Reading a nanobody interface on a HicA-family toxin, edit by edit

The target is a bacterial toxin of the HicA family, the toxin half of the HicA-HicB toxin-antitoxin system. The chain used here may be only one domain of the full protein. The binder is a nanobody, numbered straight along the chain. Nothing here was tested at the bench: the structures, and every effect on binding, are a model's predictions.

Target sequence: MASRGLVFIEVRSFRGNHRLYLKETGDCIATFVNPREAFRTAVVVDRAMHWVWKKRRKEKPDGAASTSTGS
Starting nanobody: QVQLVESGGGLVQAGGSLRLSCAASRRTDGFLFMAWFRQAPGKEREFVAKIFLLLDTTTYGDSVKGRFTISRDKGKNTVYLQMDSLKPEDTAVYYCAASSNPYARGSEEDYDYWGQGTQVTVSS

The predicted pose of the binder on its target:
Amino acid sequence: MASRGLVFIEVRSFRGNHRLYLKETGDCIATFVNPREAFRTAVVVDRAMHWVWKKRRKEKPDGAASTSTGS
Amino acid sequence: QVQLVESGGGLVQAGGSLRLSCAASRRTDGFLFMAWFRQAPGKEREFVAKIFLLLDTTTYGDSVKGRFTISRDKGKNTVYLQMDSLKPEDTAVYYCAASSNPYARGSEEDYDYWGQGTQVTVSS
């Protein structure tokens, strides 16, 4: 139901514990007792991971050498 | 760009402790993970520990779990490796690494930036 919008994070809930996992590795990265906090954190972290991934994966900063040092 | 500089290596007796530091020359907000790897003579580079920078969640290689602790100081862009109960088989060059790969694991190909390494020697 709720995992459709998340790219990197899966939330698993069992008897009052709500855990965040990295989808591909299965690593548990956080545990919450409050389900709202768990889902809010999952969304925030997923967005941050997406921004970092998109920015760094496409082009390396050192590959875009500045030409403004000019002569 | 980003330079990673390891320090704190040296010679220590078995059963002893050592703390390594990895200082990043610039802010680390463009990374998702920082990690320690090690390489003993004649062996491939081995994963030691990583920290997920968004939540400070830590993961360890099986051979060091329970003895080593990775941590960081956000104010100084520095990652640490506390090594306790050291064994002769922990002798290696230790490398700091950083990655923006959300799926970074224990494979060196997942890491974009590397330090020069610091030698740790554990004598019996």

The site is a greasy patch with charged edges. Target helices supply Val45, Ala48, Met49, Val52 and Trp53, a strand adds Leu22 and Ile29, and a loop brings Phe8. Around them sit acidic Glu24 and Asp27, and basic Lys55 and Arg56.

In the starting model, CDR1 put Leu32 against target Met49 and Val52, and Phe33 against Leu22. In CDR2, Lys50 formed a salt bridge with target Asp27, Phe52 and Leu55 covered Ile29 and Val45 (Phe52 also reached Met49), Leu54 sat on Ala48, and the Thr57 side chain hydrogen-bonded to the backbone of Ile29. In CDR3, Ser100 lay against target Arg56, Pro102 against Phe8 and Trp53, and Tyr103 against Phe8 and Glu24, while the Arg105 side chain hydrogen-bonded to the backbone of Glu24.

The first mutant was Phe31Leu/Leu54Gly. Phe31, in CDR1, had no steady contact with the target; Leu54, in CDR2, covered target Ala48. Predicted affinity fell, so the start remained the best design so far. Gly54 no longer touched the target, and Leu31 made no contact either. Losing a greasy side chain over Ala48 is a likely cause, though the edits were not separated.

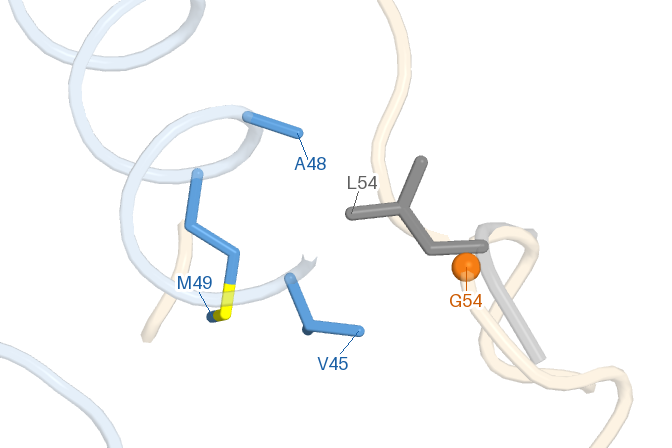
Close-up of Leu54Gly, with the old side chain in gray, the new residue in orange and target Val45, Ala48 and Met49 in blue. In every panel, a dashed line is a polar contact in that particular model; the description keeps to bonds found in a majority of the models.

Next came Thr57Ile, at the CDR2 residue that hydrogen-bonded to the backbone of target Ile29 and also packed on that residue. The edit is predicted to be very harmful, and it was dropped. The model could not place the mutant reliably, so there are no new contacts to read. Isoleucine is greasy but cannot make the side-chain hydrogen bond, which probably matters here.

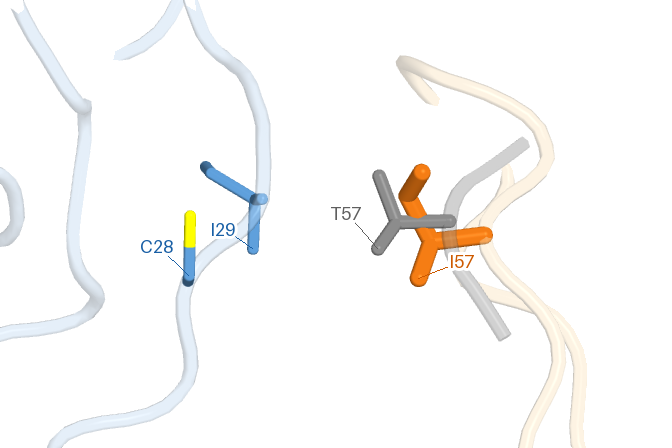
Close-up of Thr57Ile, with target Cys28 and Ile29.

Gly106Tyr changed a CDR3 residue that had no steady contact with the target. This edit is predicted to boost binding, and Tyr106 was carried forward. The binder shifted on the target. Tyr106 itself only grazed target Asp27, while neighboring Arg105 gained a salt bridge with that same aspartate. That new pairing of opposite charges may explain more of the gain than the tyrosine's own contact does.

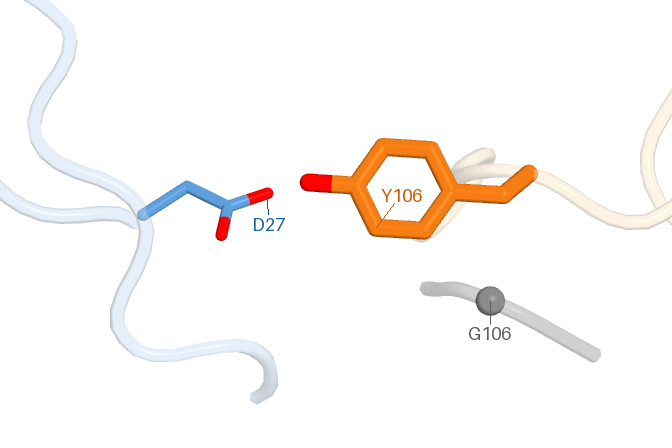
Close-up of Gly106Tyr, with target Asp27.

On that background, Leu55Phe/Tyr113Gln paired a CDR2 leucine lying on target Ile29 and Val45 with a CDR3 tyrosine that did not touch the target. Predicted affinity was much lower, and neither edit was kept. Phe55 moved onto target Ala30, Phe32 and Thr41, and binder Phe33 regained Leu22, but Arg105 lost its salt bridge with Asp27. The larger ring may not fit where leucine did; Gln113 still made no contact, though its share is untested.

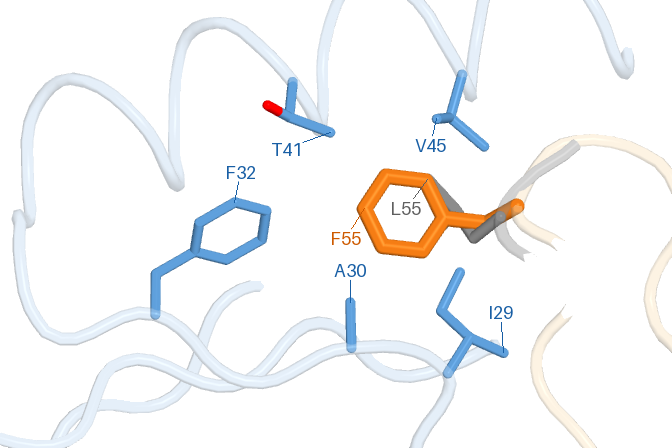
Close-up of Leu55Phe, with target Ile29, Ala30, Phe32, Thr41 and Val45.

Leu54Gly/Tyr103Pro removed the leucine over target Ala48 together with the CDR3 tyrosine lying against Phe8 and Glu24. Binding is predicted to be strongly diminished, and the best design so far was unchanged. No trustworthy placement came out of the model, so neither new residue can be assigned contacts. Both edits cut away side-chain surface, a plausible reason for the drop, but their shares are unknown.

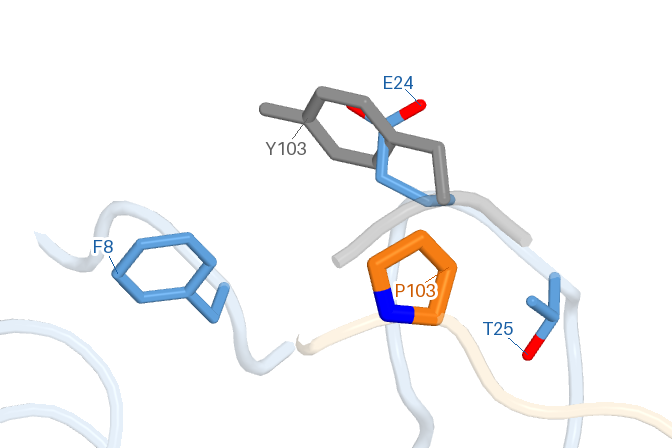
Close-up of Tyr103Pro, with target Phe8, Glu24 and Thr25.

Ser100Thr was a small edit in CDR3, where the serine packed on target Arg56 and hydrogen-bonded to it. It is predicted to be harmless, with affinity about level, and it was not carried forward. The pose shifted, yet Thr100 kept the hydrogen bond and the packing, and added Val52. Threonine retains serine's hydroxyl, which fits the near-neutral result.

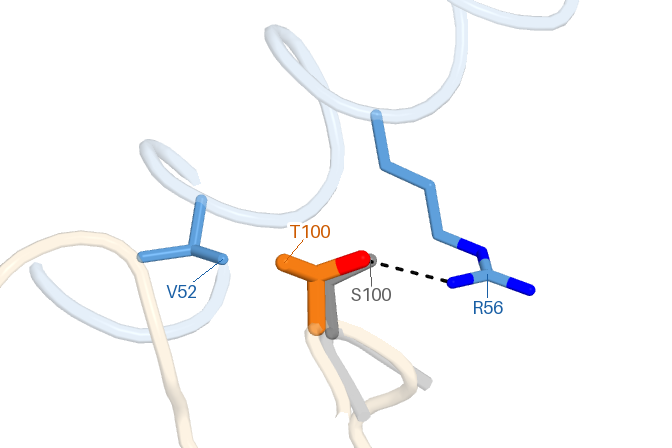
Close-up of Ser100Thr, with target Val52 and Arg56.

In Leu54Ile/Tyr113Arg, the leucine on target Ala48 was reshaped and the non-contacting Tyr113 became charged. Predicted affinity was lower, so both edits were left behind. Ile54 actually touched more of the target, namely Val45, Ala48 and Met49, and Arg113 touched none of it. Arg105 again lost its salt bridge with target Asp27, which may account for part of the fall, but the pair does not show which edit was responsible.

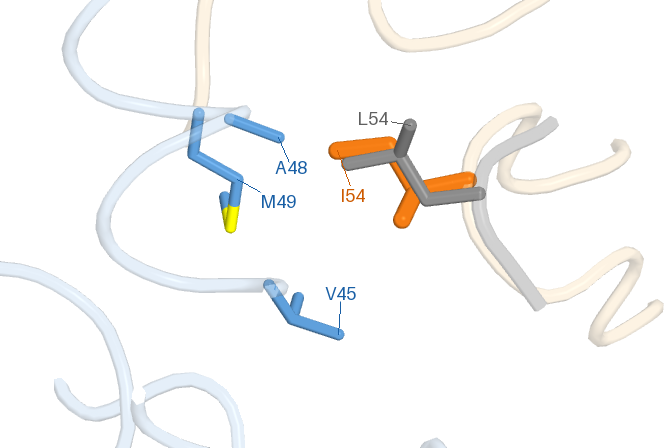
Close-up of Leu54Ile, with target Val45, Ala48 and Met49.

Leu32Trp/Asn101Ala changed the CDR1 leucine packed on target Met49 and Val52, along with a CDR3 asparagine making slight contact with Arg56. The mutant is predicted to be far worse than the best design so far, which stood. With no dependable pose, its contacts are unknown. Tryptophan may simply be too large for leucine's place, but the alanine could also have contributed.

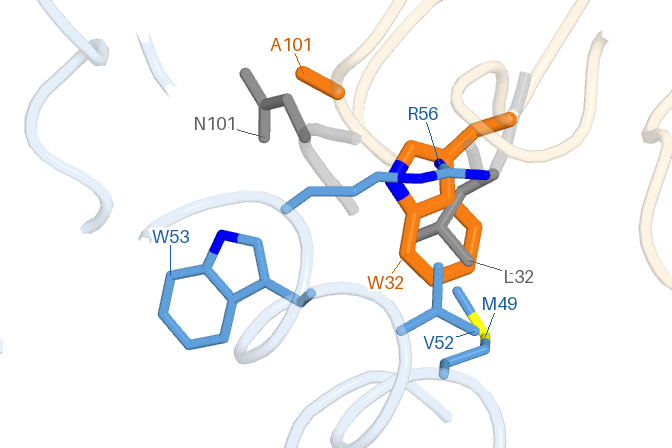
Close-up of Leu32Trp/Asn101Ala, with target Met49, Val52, Trp53 and Arg56.

Ser100Thr/Tyr103Arg brought back the threonine facing target Arg56 and added a positive charge at position 103, where tyrosine had packed on Phe8 and Glu24. Predicted affinity rose, and both edits were carried forward. Arg103 kept both of the tyrosine's contacts, while Phe33 and Phe52 picked up target Leu22 and Pro102 picked up Met49. In exchange, Leu54 lost Ala48 and Arg105 lost its salt bridge with Asp27. Since Ser100Thr alone had been neutral on this same background, Arg103, or the combination, is the likelier source of the gain; a positive charge suits acidic Glu24.

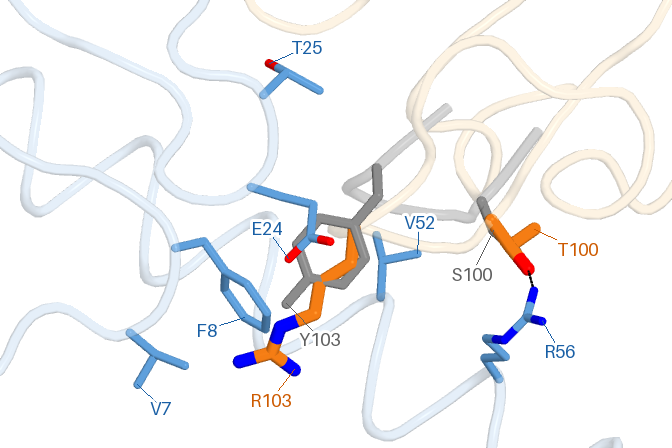
Close-up of Ser100Thr/Tyr103Arg, with target Val7, Phe8, Glu24, Thr25, Val52 and Arg56.

Leu55Tyr, made alone on this new best, again altered the leucine lying on target Ile29 and Val45. It is predicted to diminish binding greatly, and Leu55 stayed. Tyr55 sat on Ala30 and Thr41 instead, and the pose shifted: Pro102 lost Met49, Arg103 lost Phe8, and the Arg105 hydrogen bond moved from the backbone of Glu24 to that of Thr25. A bulkier, more polar side chain seems a poor replacement for leucine here.

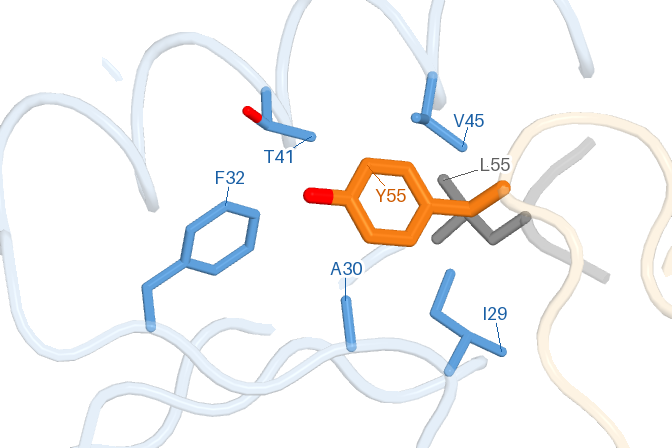
Close-up of Leu55Tyr, with target Ile29, Ala30, Phe32, Thr41 and Val45.

Glu109Gly removed a CDR3 acid that had no steady contact with the target. Predicted affinity hardly moved, and the edit was not adopted. Gly109 made no contact either, so a flat result is unsurprising.

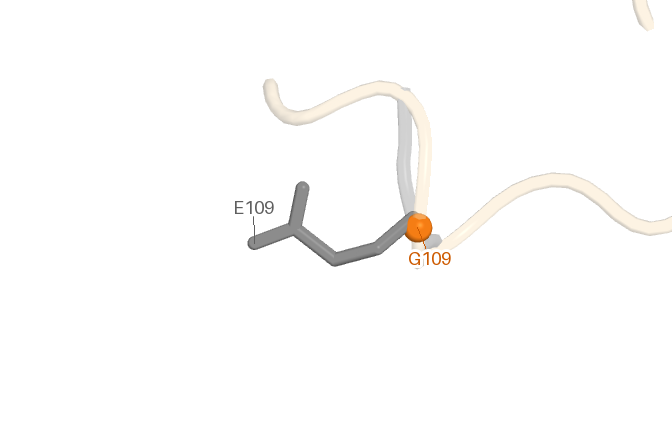
Close-up of Glu109Gly, where no target residue is close enough to be drawn.

Phe52Ile/Pro102Trp touched two central residues at once: Phe52, packed on target Leu22, Ile29, Val45 and Met49, and Pro102, packed on Phe8, Met49 and Trp53. The pair is predicted to be very harmful, and the best design so far held. The model gave no reliable pose. Shrinking one greasy side chain while enlarging another may have upset the packing, but the edits cannot be judged separately.

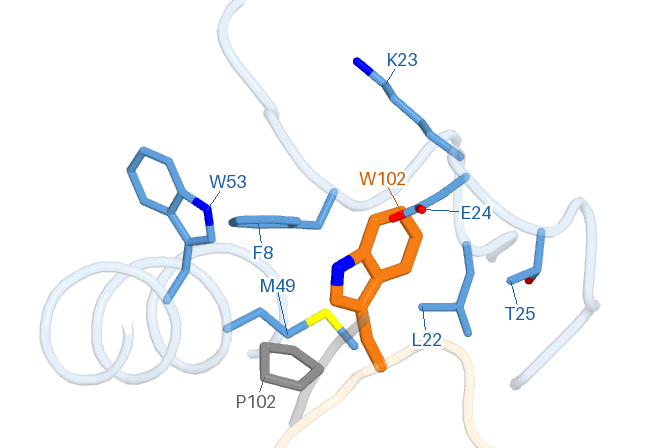
Close-up of Pro102Trp, with target Phe8, Leu22, Lys23, Glu24, Thr25, Met49 and Trp53.

Tyr106Arg/Asp112Lys changed two CDR3 residues. Tyr106 now packed on target Thr25 and hydrogen-bonded to Asp27, and Asp112 formed a salt bridge with Arg56. Predicted affinity fell steeply, and both edits were discarded. Neither new residue held a steady contact, and Phe52, Pro102 and Arg103 each lost part of their packing. Replacing an acid that pairs with Arg56 by a base is a likely problem, though the arginine at 106 may share the blame.

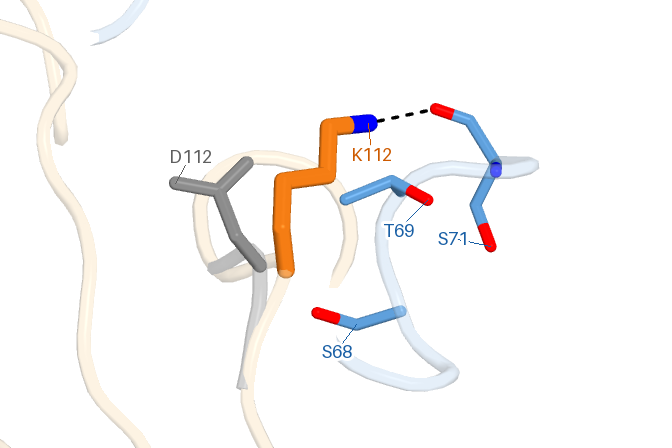
Close-up of Asp112Lys, with the old binder laid onto the new pose and target Ser68, Thr69 and Ser71 drawn.

Arg27Lys swapped one positive CDR1 side chain for another, at a spot where the arginine lay close to the like charge of target Lys55. The edit is predicted to be harmless, leaving affinity about the same, and it was not carried forward. Lys27 had no steady contact, and Asp112 gained a salt bridge with target Lys60. Keeping the same charge fits the small effect.

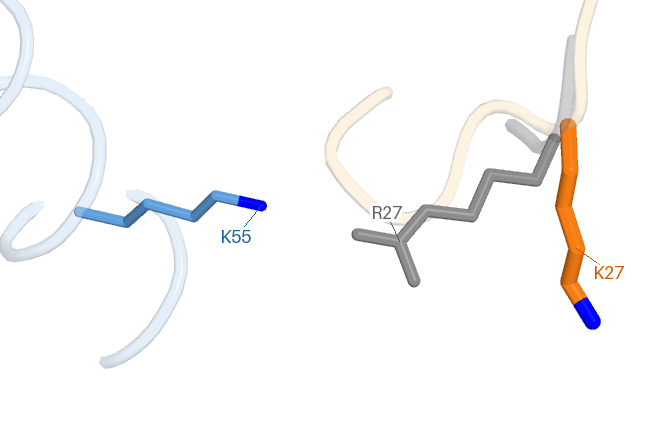
Close-up of Arg27Lys, with target Lys55.

Leu54Phe/Tyr106Trp enlarged the CDR2 leucine, by now only skimming target Val45, Ala48 and Met49, and replaced the tyrosine bonded to Asp27. Predicted affinity was lower, and the best design so far stayed put. Phe54 packed more fully, on Ala48, Met49 and Val52, but Trp106 made no steady contact and Arg105 lost its polar links to Glu24. Those losses may have outweighed the added greasy contact; the edits were not tested apart.

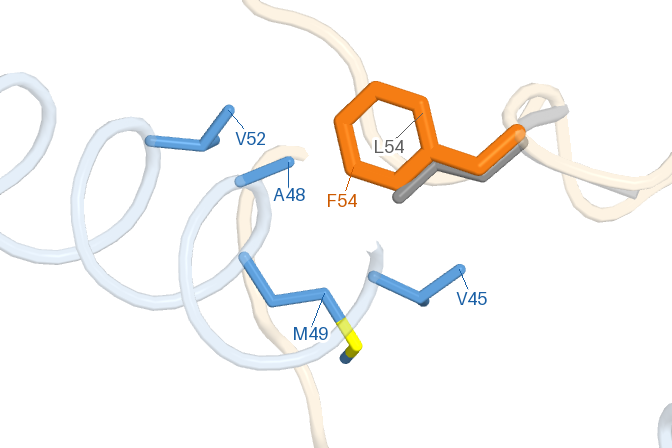
Close-up of Leu54Phe, with target Val45, Ala48, Met49 and Val52.

Tyr106Gly returned position 106 to its original glycine, giving up the packing on target Thr25 and the hydrogen bond to Asp27. Affinity is predicted to be nearly unchanged, and Tyr106 was retained. Gly106 made no steady contact, while Leu54 settled back on Ala48. The tyrosine's benefit in the earlier background did not reappear here, so its contacts probably contribute little now.

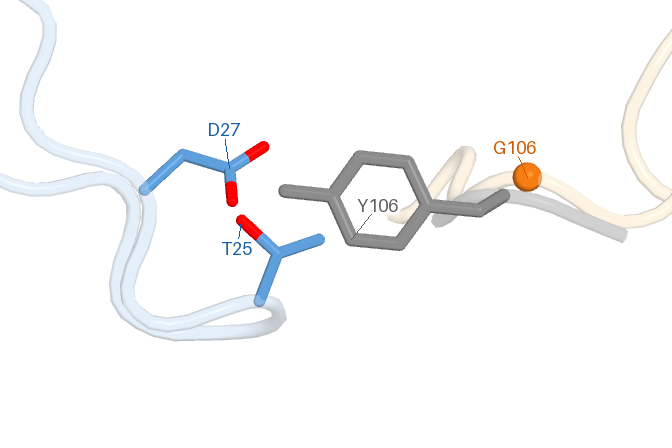
Close-up of Tyr106Gly, with target Thr25 and Asp27.

Thr100Ser/Asn101Arg changed two neighbors facing target Arg56: the threonine hydrogen-bonded to it and the asparagine packed on it. The mutant is predicted to bind far more weakly, and neither edit was kept. Ser100 still packed on Arg56, but Arg101 brought a like charge close to it. Repulsion is a reasonable suspect, especially as serine and threonine had been near equals before, though on a different background.

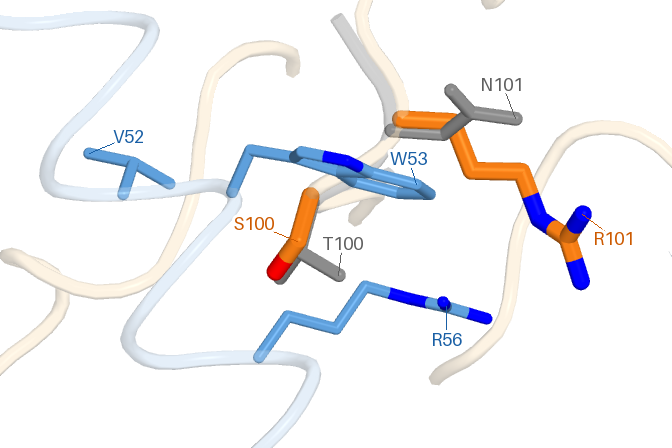
Close-up of Thr100Ser/Asn101Arg, with target Val52, Trp53 and Arg56.

Leu54Phe/Thr57Val combined the larger ring at position 54, again in place of a leucine in light contact with target Val45, Ala48 and Met49, with loss of the threonine hydroxyl that bonded to the Ile29 backbone. Predicted affinity dropped sharply, and the best design so far was unchanged. Phe54 packed on Val45 and Ala48, and Val57 still packed on Ile29, but without the hydrogen bond. That loss is a likely contributor, in line with Thr57Ile.

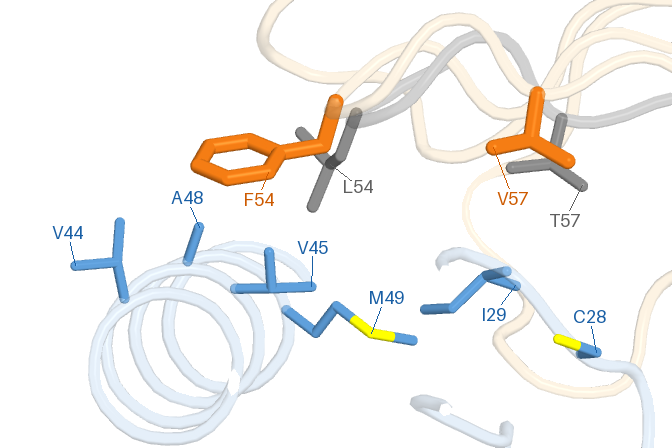
Close-up of Leu54Phe/Thr57Val, with target Cys28, Ile29, Val44, Val45, Ala48 and Met49.

The overall best is therefore the start plus Ser100Thr, Tyr103Arg and Gly106Tyr. Its predicted affinity is far higher than the starting design's, though the model is only moderately confident in the interface.

Final nanobody: QVQLVESGGGLVQAGGSLRLSCAASRRTDGFLFMAWFRQAPGKEREFVAKIFLLLDTTTYGDSVKGRFTISRDKGKNTVYLQMDSLKPEDTAVYYCAASTNPRARYSEEDYDYWGQGTQVTVSS

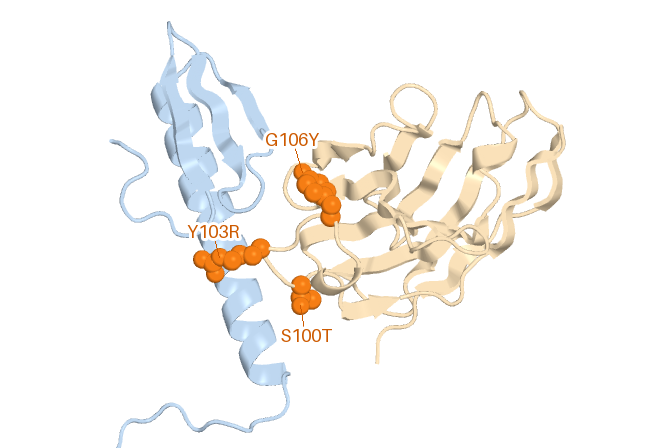
The whole final complex, with the target in pale blue, the binder in pale orange and the side chains that differ from the start as orange spheres.

What does this target want from a binder? The predictions favor a greasy center with matched charges at its rim. Thr57 looks most clearly worth keeping: it needs a side chain that can hydrogen-bond to the Ile29 backbone, and both greasy replacements did badly, one of them on its own. Position 55 favors leucine over larger aromatics; tyrosine failed alone, phenylalanine in a pair. Leu54 also looks best left alone, but glycine, isoleucine and phenylalanine were all tried there only with partners. The same caution covers Leu32, Phe52 and Pro102, whose greasy contacts look central but whose edits came in pairs.

At the rim, arginine at 103 is favored beside target Glu24, and Arg105, never edited, repeatedly paired with the acidic loop. Near target Arg56, a small hydroxyl residue suits position 100, serine or threonine alike, while the predictions favor keeping Asn101 and acidic Asp112 and avoiding added positive charge, again judging from paired edits. Tyrosine at 106 helped early but looked dispensable later, and positions 27 and 109 tolerated the single edits tried.